A binder for this site on GrlR from Microvirga mediterraneensis faced a mixed chemical problem. Loops carrying leucine, isoleucine and methionine lay beside polar strands, so it had to cover greasy side chains without leaving nearby amides and backbone groups short of hydrogen-bond partners. All structures and outcomes here came from computational prediction, and real binding may differ.

Target sequence: MEEGLYKVLFQTQLGQGTGVVTVREGRLTGGDSVMYYTGEYTIAQGGIDARLVADTHSVMPGIMSVLGLPKARLHLKGVAEGQSAHLSGTSPDHPGLSFEATLTRLAD

Starting antibody Fv: VH: EVQLQQSGPGLVKPSQTLSLTCAISGDSISNSTSMWNWIRQSPSRGLEWLGRTFYSTKWFNDYAVSVKSRITINPDTSKNQFSLQLNSVTPEDTAVYYCARISFRKFPGYIAFKGTVWGQGTMVTVSS VL: QAVVTQPASVSGSPGQSITISCTGTSSDVGLFSLVSWYQQHPGKAPKLIIYEVNKRPSGISYRFSGSKSGNTASLTISGLQAEDEANYYCSSGALFWSFGGGTKVTVL

Predicted structure:
């Protein structure tokens, strides 16, 4: 998986959204209009394992992220191919959460 | 207009299963912007959320930790209703039981609450 | 489950304003989720009176208003009337509903 800035399209049972994430030196950082993400990833033999924390950066009355929580840990696994990746996983903070993400490289 | 109509017995013996049904009119149980909940209320515990069922690409359930080992909530799409089953009841399960719809509006990346609709309530007494 | 705290009782005279608080903690999973207020008269189901912190459903008097500051949401009843004597519950969270213990309002 090439390092750089990636578009993220994510989906849960509550809905979908988009954000951006930097993928570099085993670290993931990024955000969307409601939450920011920080975490780490490892890549081995085309497989990717990622552990993230998503936390609310902008609190607005009556608004909740499609994660269904204001702060959530995410445990994600998937396939990374050059300039793209597909991840799926869960949250220990919301065991019923169904999370999927597609990453597409935008820039260095 | 959305309405919820509850039915089920008001008296259950200890160790048996409490069973209630909530019938929906004015909305579909398969509506992906609605969630179908059971809540109970007793003098000692106040309002206590028990769990829910909802459809979003498939059926999902969430249950409160306090009852997770004993509770089942099932949708019935053919009758447009959902049920509560609570196994192995004790007198501490005596309460008024409510079904409730929570509805949402969906936006990219987030959801916004729209409102709730409650059933009329069913008093359930657990006694020998 | 997360716990939100309300005073056990509040009283006021007809025509006065009263305020009911609902306080969570910054570590509470539902702290920044949806905040709603319910009115319950004896023998009746709870009735939604405020949602999304400060919005009223159709048919709810303008005498009811809501606000939020930090970890505290507030319900204000202005022009207090005899029919306002009831129990009032706050709730937070869309996925992990958390109810306050309720506040009995007495009209003197």
């Amino acid at each position: 998986m090439e390092e750089g800035l990636y578009k993220v399209l994510f989906q849960t049972q509550l809905g979908q959204g988009t954000g951006v994430v930097t993928v570099r030196e085993g670290r993931l950082t990024g955000g969307d209009s409601v939450m920011y993400y920080t975490g780490e990833y490892t890549i081995a033999q085309g497989g990717i394992d990622a552990r993230l924390v998503a936390d609310t950066h902008s609190v607005m009355p009556g608004i909740m992220s499609v994660l269904g929580l204001p702060k959530a840990r995410l445990h994600l696994k998937g396939v990374a191919e050059g300039q793209s990746a597909h991840l799926s996983g869960t949250s220990p903070d919301h065991p019923g959460l169904s999370f999927e993400a597609t990453l597409t490289r935008l820039a260095d | 207009e959305v309405q919820l109509q509850q039915s089920g017995p008001g008296l259950v013996k200890p160790s048996q299963t409490l069973s209630l049904t909530c019938a929906i009119s004015g909305d579909s149980i398969s509506n992906s912007t609605s969630m179908w909940n059971w809540i109970r209320q007793s003098p000692s515990r106040g309002l206590e959320w028990l769990g829910r069922t909802f459809y979003s690409t498939k059926w999902f359930n969430d249950y409160a930790v306090s009852v997770k080992s004993r509770i089942t909530i099932n949708p019935d799409t053919s009758k447009n209703q959902f049920s509560l089953q609570l196994n192995s009841v004790t007198p501490e399960d005596t309460a008024v039981y409510y079904c409730a719809r929570i509805s949402f509006r969906k936006f990219p990346g987030y959801i916004a609450f729209k409102g709730t609709v409650w059933g009329q309530g069913t008093m359930v007494t657990v006694s020998s | 489950q997360a716990v939100v705290t309300q005073p056990a009782s509040v009283s006021g005279s007809p025509g006065q304003s009263i305020t009911i608080s609902c306080t969570g903690t910054s570590s509470d999973v539902g702290l920044f989720s949806l905040v709603s207020w319910y009115q319950q008269h004896p023998g009746k189901a709870p009735k939604l009176i405020i949602y999304e912190v400060n919005k009223r459903p159709s048919g709810i008097s303008y005498r009811f208003s809501g606000s939020k500051s930090g970890n505290t949401a507030s319900l204000t009843i202005s022009g207090l009337q005899a029919e306002d004597e009831a129990n009032y519950y706050c709730s937070s969270g869309a996925l992990f509903w958390s109810f306050g213990g309720g506040t009995k309002v007495t009209v003197l």

Residues were numbered sequentially along each chain, with H: and L: marking the binder's heavy and light chains and no prefix marking the target. At the start, CDR-H2 sat against Q13, CDR-H3 paired its backbone with Q16, M64 and V66, and the light chain reached L14, H94 and the stretch from V59 to L69. Each candidate was built on the best design so far, the incumbent.

The first candidate combined H:T57→N in CDR-H2 with H:A112→S in CDR-H3. The threonine had no lasting target contact, and the alanine grazed G62 and I63. This binder was predicted to outbind the starting design, and both mutations were kept. H:N57 brushed Q11, H:S112 stayed near G62, and L:L95 gained contact with H94. Small polar groups may have suited the nearby glutamine and backbone, but such faint contacts did not clearly explain the gain.

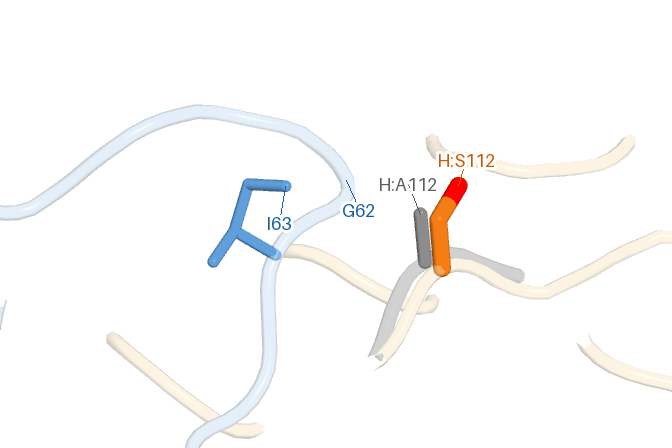
H:A112→S is shown beside G62 and I63, with the old side chain gray, the new one orange and target residues blue. Each close-up shows one of several predicted models, with close polar atoms joined by dashes; a bond that most other predictions lack is treated as absent in the text.

Next came L:G30→L in CDR-L1, where glycine made no regular contact, and L:A94→G in CDR-L3, where alanine lightly met M64. The predicted call was greatly reduced binding, and the incumbent stayed. The candidate could not be placed reliably on the target, leaving no contacts to interpret. Removing one glycine and adding another may have changed the shapes these loops preferred.

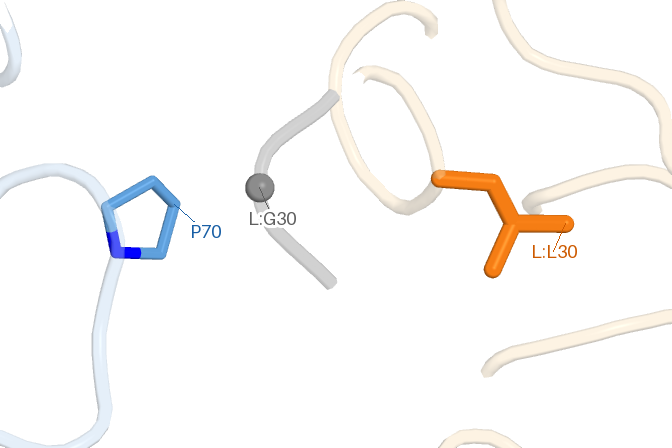
L:G30→L is shown near P70, with the candidate laid onto the incumbent's pose.

H:F54→S was paired with H:K106→T. The CDR-H2 phenylalanine had rested against Q13, while the CDR-H3 lysine skimmed Q13 and L14. Predicted binding moved upward, and this became the incumbent. H:S54 only grazed Q13, H:T106 had no stable partner, and the binder shifted. H:S56 traded its Q13 contacts for hydrogen bonds to Q11, and H:K58 formed a salt bridge with E100, although L:S33 lost a backbone bond to G62. Shedding bulk at either position may have let CDR-H2 settle against the polar strands.

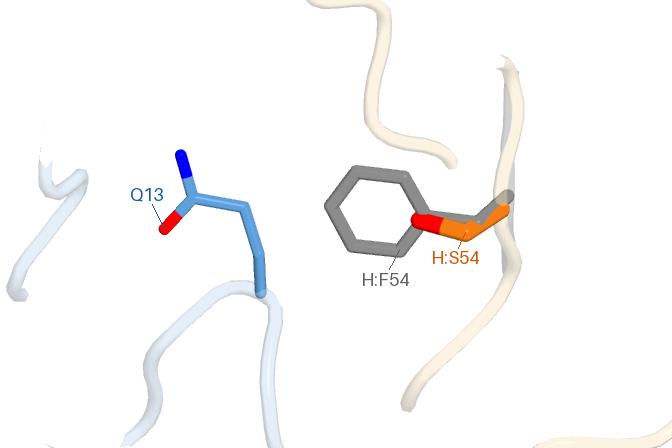
H:F54→S is shown beside Q13, with the old binder laid onto the new pose.

H:S56→Q then replaced the serine bonded to Q11, and H:S112→A removed a hydroxyl now bonded to the backbone of G62. Engineered into the incumbent, these mutations roughly preserved predicted binding and were not adopted. H:Q56 kept the bond from its backbone to Q11 and leaned on G15, H:A112 brushed G62 and I63, and H:F60 left T12. Either the new packing offset the lost side-chain bonds, or those bonds were worth little.

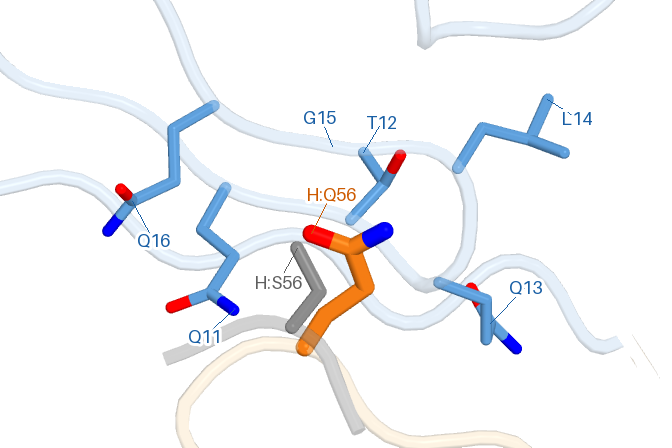
H:S56→Q is shown with the target stretch from Q11 to Q16.

Another candidate carried H:F107→R in CDR-H3 and L:S33→W in CDR-L1. The phenylalanine had lain against I63, and the serine just reached M64. This binder underperformed the incumbent in the prediction and was dropped. H:R107 made only glancing contact with Q16, L:W33 met P70, and H:S112 lost its bond to G62. Giving up nonpolar cover on I63 plausibly cost more than the tryptophan recovered.

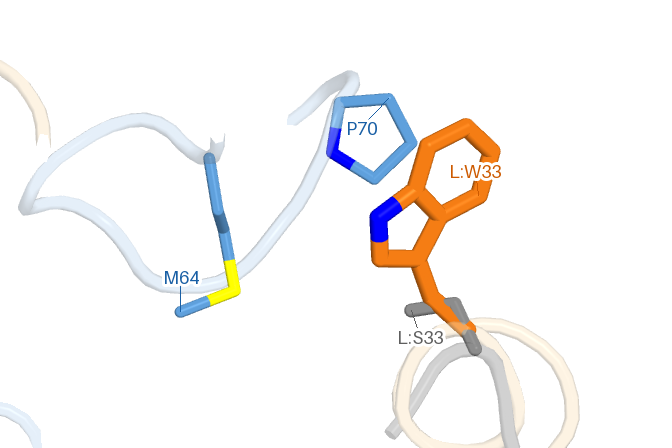
L:S33→W is shown with M64 and P70.

H:F107→Y changed the same I63 contact, this time alongside H:G109→R, at the glycine whose backbone paired with Q16 and V66. The computed verdict was sharply reduced binding, so neither was retained. In a shifted pose, H:Y107 bonded backbone to backbone with S65, and H:R109 did so with L69 while lying across T56, V59 and P70. H:Y110 lost its bonds to D32 and V34, though H:S56 and H:D62 found new ones. Arginine probably could not fit where glycine had hugged the target.

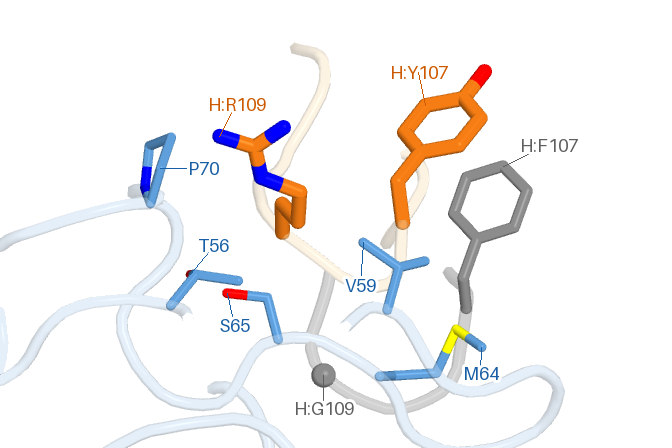
H:G109→R and H:F107→Y are shown with T56, V59, M64, S65 and P70, the old binder laid onto the new pose.

The reversion H:N57→T was tried with L:L95→N. The asparagine had skimmed Q11 and Q16, whereas the CDR-L3 leucine nestled among Q13, L14, H94 and L97. Modelled binding went steeply downward, and the incumbent held. H:T57 grazed Q11, and L:N95 kept only a light touch on H94. Its light-chain neighbours gained contacts, but H:S56, H:F60 and H:F107 lost some. A polar amide in the leucine's partly greasy niche seemed the likelier cause, though the reversion may have contributed.

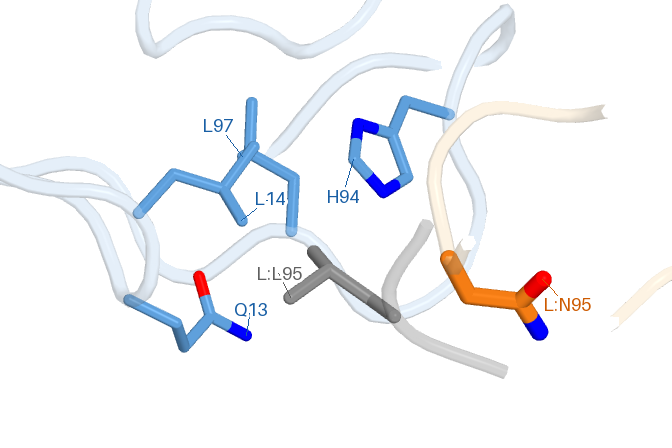
L:L95→N is shown among Q13, L14, H94 and L97.

H:I111→S came with L:A94→E. The CDR-H3 isoleucine had covered L14 and M64 while pairing its backbone with M64, and the alanine lay at the edge of L14. Built into the incumbent, the mutations were predicted to loosen binding severely and were discarded. No dependable binding geometry emerged. A hydroxyl and a carboxylate would presumably be poor partners for this hydrophobic patch, since burying either strips away its water.

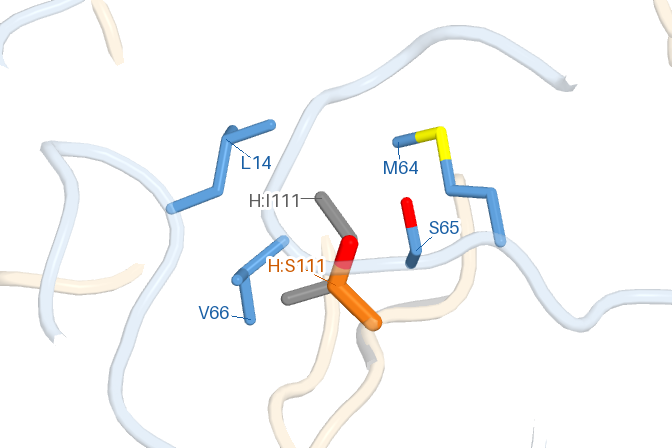
H:I111→S is shown with L14, M64, S65 and V66.

H:G109→S and H:I111→T revisited the glycine paired with Q16 and V66 and the isoleucine over L14 and M64. The resulting binder was expected to fall far short of the incumbent, which remained. Both positions kept their backbone bonds, but H:T111 held M64 without reaching L14. H:S109 pressed against D32, and H:Y110 lost its bonds to D32 and V34 and its contact with M64. H:N57 gained a bond to Q11. Backbone pairing apparently could not make up for thinner hydrophobic cover, crowding near D32, or both.

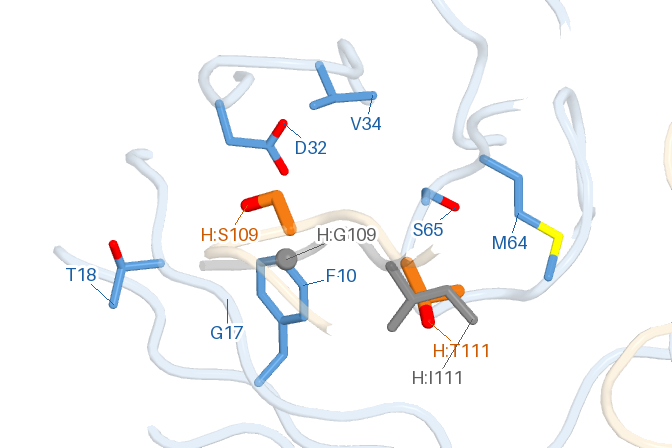
H:G109→S and H:I111→T are shown with target residues including F10, D32, V34 and M64.

In CDR-H2, H:S54→N was combined with H:F60→Y. The serine had scarcely reached Q13, and the phenylalanine spanned Q11, T12, Q13 and S98. The predicted call was enhanced binding, and both mutations passed into the incumbent. H:N54 hydrogen-bonded to the backbone of Q13, and H:Y60 stayed against T12, Q13 and S98, while H:Y110 lost its bond to V34. Asparagine's extra reach offered a plausible reason, but its share could not be separated from the tyrosine's.

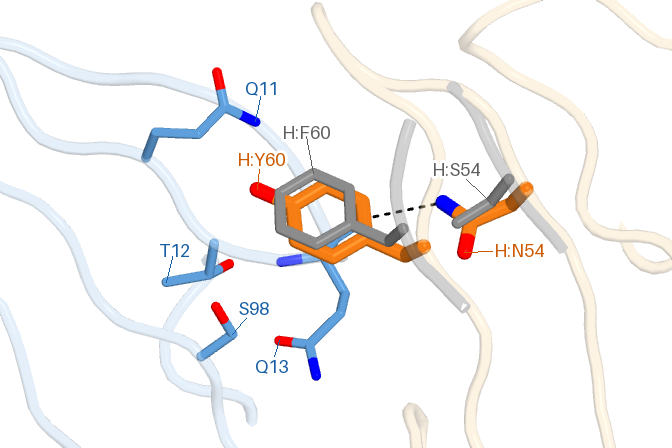
H:F60→Y and H:S54→N are shown with Q11, T12, Q13 and S98.

H:S56→N and L:A94→G altered the serine bonded to Q11 and an alanine now resting on M64. The direction of predicted binding was downward, and the pair was set aside. H:N56 kept its backbone bond to Q11 but turned its side chain to the backbone of T12, while L:G94 only skimmed L14 and M64. H:Y60 gained a bond to Q11, but H:S112 lost its bond to G62 and L:F96 left G96. The redirected side chain or the missing methyl could each have been responsible.

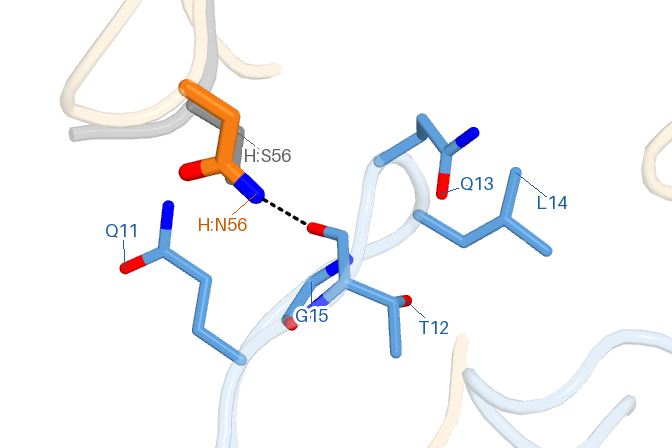
H:S56→N is shown with the target stretch from Q11 to G15.

H:K58→M replaced the salt-bridge partner of E100, and H:I111→L reshaped the side chain over L14 and M64. Placed in the incumbent, the mutations left computed binding about the same and were not carried forward. H:M58 had no persistent contact, whereas H:L111 kept the isoleucine's interactions and added V66. Position H:111 thus seemed to need hydrophobic bulk more than an exact shape. The salt bridge was perhaps dispensable, unless the leucine masked its loss.

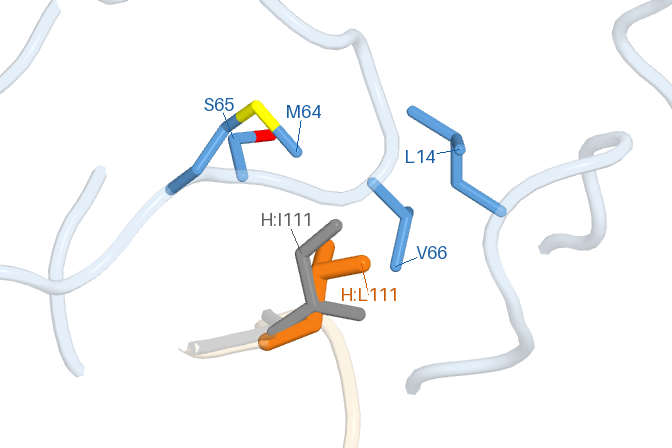
H:I111→L is shown with L14, M64, S65 and V66.

H:M35→L, at a CDR-H1 methionine lying against L14, was joined by H:S56→N, again at the serine bonded to Q11. This binder was predicted to underperform the incumbent and was not kept. H:L35 still met L14, H:F104 joined it there, and H:N56 bonded to Q11 and T12 as before. Suspicion fell on the recurring asparagine, though it was never tested alone. Losing serine's side-chain bond was not a full explanation, because the glutamine candidate had lost it too and held level.

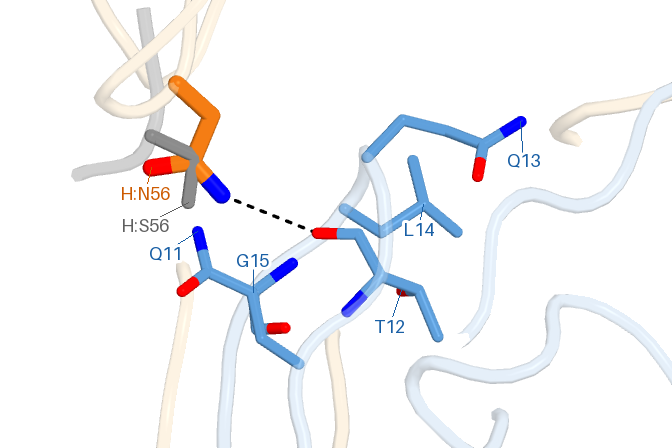
H:S56→N is shown beside Q11, T12, Q13, L14 and G15.

H:F104→L in CDR-H3 and L:G93→F in CDR-L3 changed residues with no consistent target contact. The modelled verdict was essentially unchanged binding, and the incumbent stood. H:L104 remained unengaged, while L:F93 settled onto L14 and M64. L:L95 took over the G96 contact from L:F96, and H:S112 lost its bond to G62. There appeared to be room for a ring, but the accompanying changes may have cancelled any benefit.

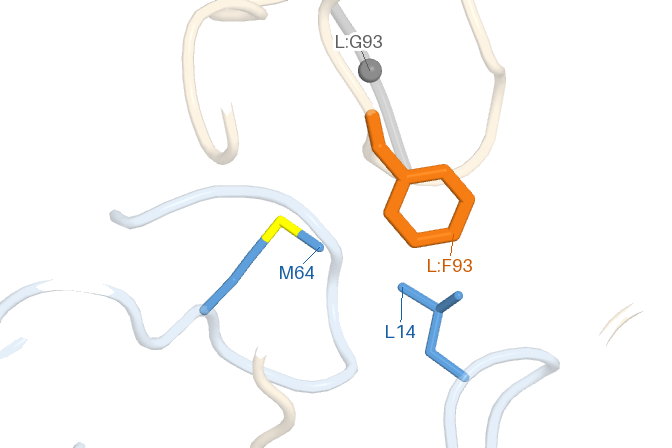
L:G93→F is shown with L14 and M64.

H:R52→P and H:Y60→G both fell in CDR-H2, where the arginine grazed Q13 and the tyrosine covered T12, Q13 and S98. Expected binding turned sharply downward, and the candidate was rejected. Its position on the target was too uncertain to read. Proline removes a backbone hydrogen-bond donor, and glycine leaves no side chain to fill the ring's place, so the pair may have both distorted CDR-H2 and stripped its contact surface.

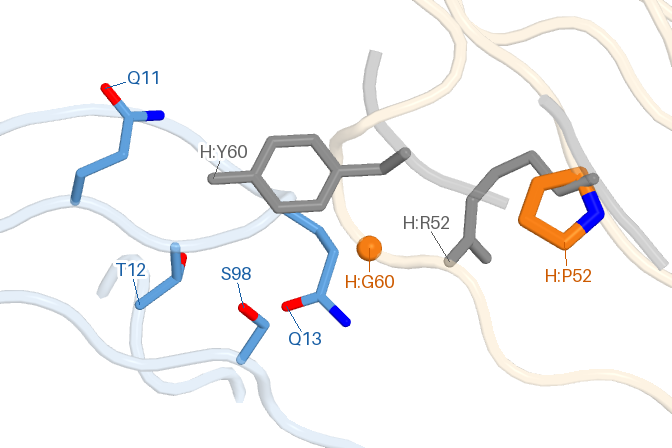
H:Y60→G and H:R52→P are shown with Q11, T12, Q13 and S98, the candidate laid onto the incumbent's pose.

The best design overall was the tenth candidate, which differed from the start by H:F54→N, H:T57→N, H:F60→Y, H:K106→T and H:A112→S. It was predicted to bind far better than the start, through a confidently modelled interface.

Final sequence: VH: EVQLQQSGPGLVKPSQTLSLTCAISGDSISNSTSMWNWIRQSPSRGLEWLGRTNYSNKWYNDYAVSVKSRITINPDTSKNQFSLQLNSVTPEDTAVYYCARISFRTFPGYISFKGTVWGQGTMVTVSS VL: QAVVTQPASVSGSPGQSITISCTGTSSDVGLFSLVSWYQQHPGKAPKLIIYEVNKRPSGISYRFSGSKSGNTASLTISGLQAEDEANYYCSSGALFWSFGGGTKVTVL

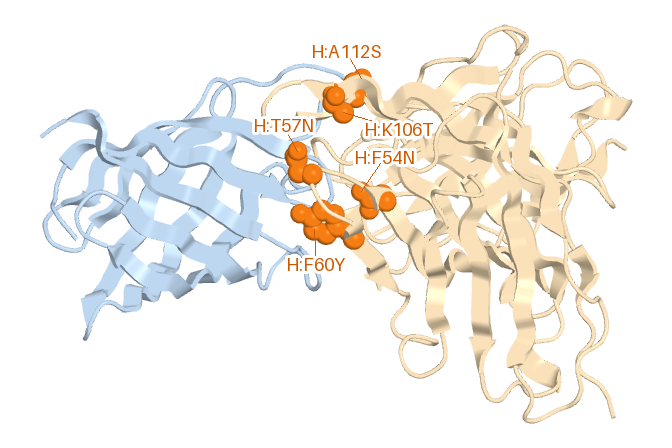
The whole final complex is shown with the target pale blue, the binder pale orange and side chains that differ from the start as orange spheres.

Because mutations came in pairs, preferences at single positions remained inferences. The predictions favored a CDR-H3 whose backbone paired with Q16, M64 and V66, with glycine at H:109 and isoleucine or leucine at H:111 covering L14 and M64. Around it, they favored keeping nonpolar side chains: leucine at L:95, alanine at L:94 and probably phenylalanine at H:107. Along Q11 to Q13, they favored compact hydrogen-bonding residues, namely asparagine at H:54 and H:57 and serine at H:56, beside an aromatic ring at H:60. The H:K58 salt bridge and H:S112 hydroxyl looked more negotiable. The changes to avoid were polar or charged groups facing L14, M64 and L97, added bulk at H:109, probably asparagine at H:56, and proline at H:52 together with loss of the H:60 ring.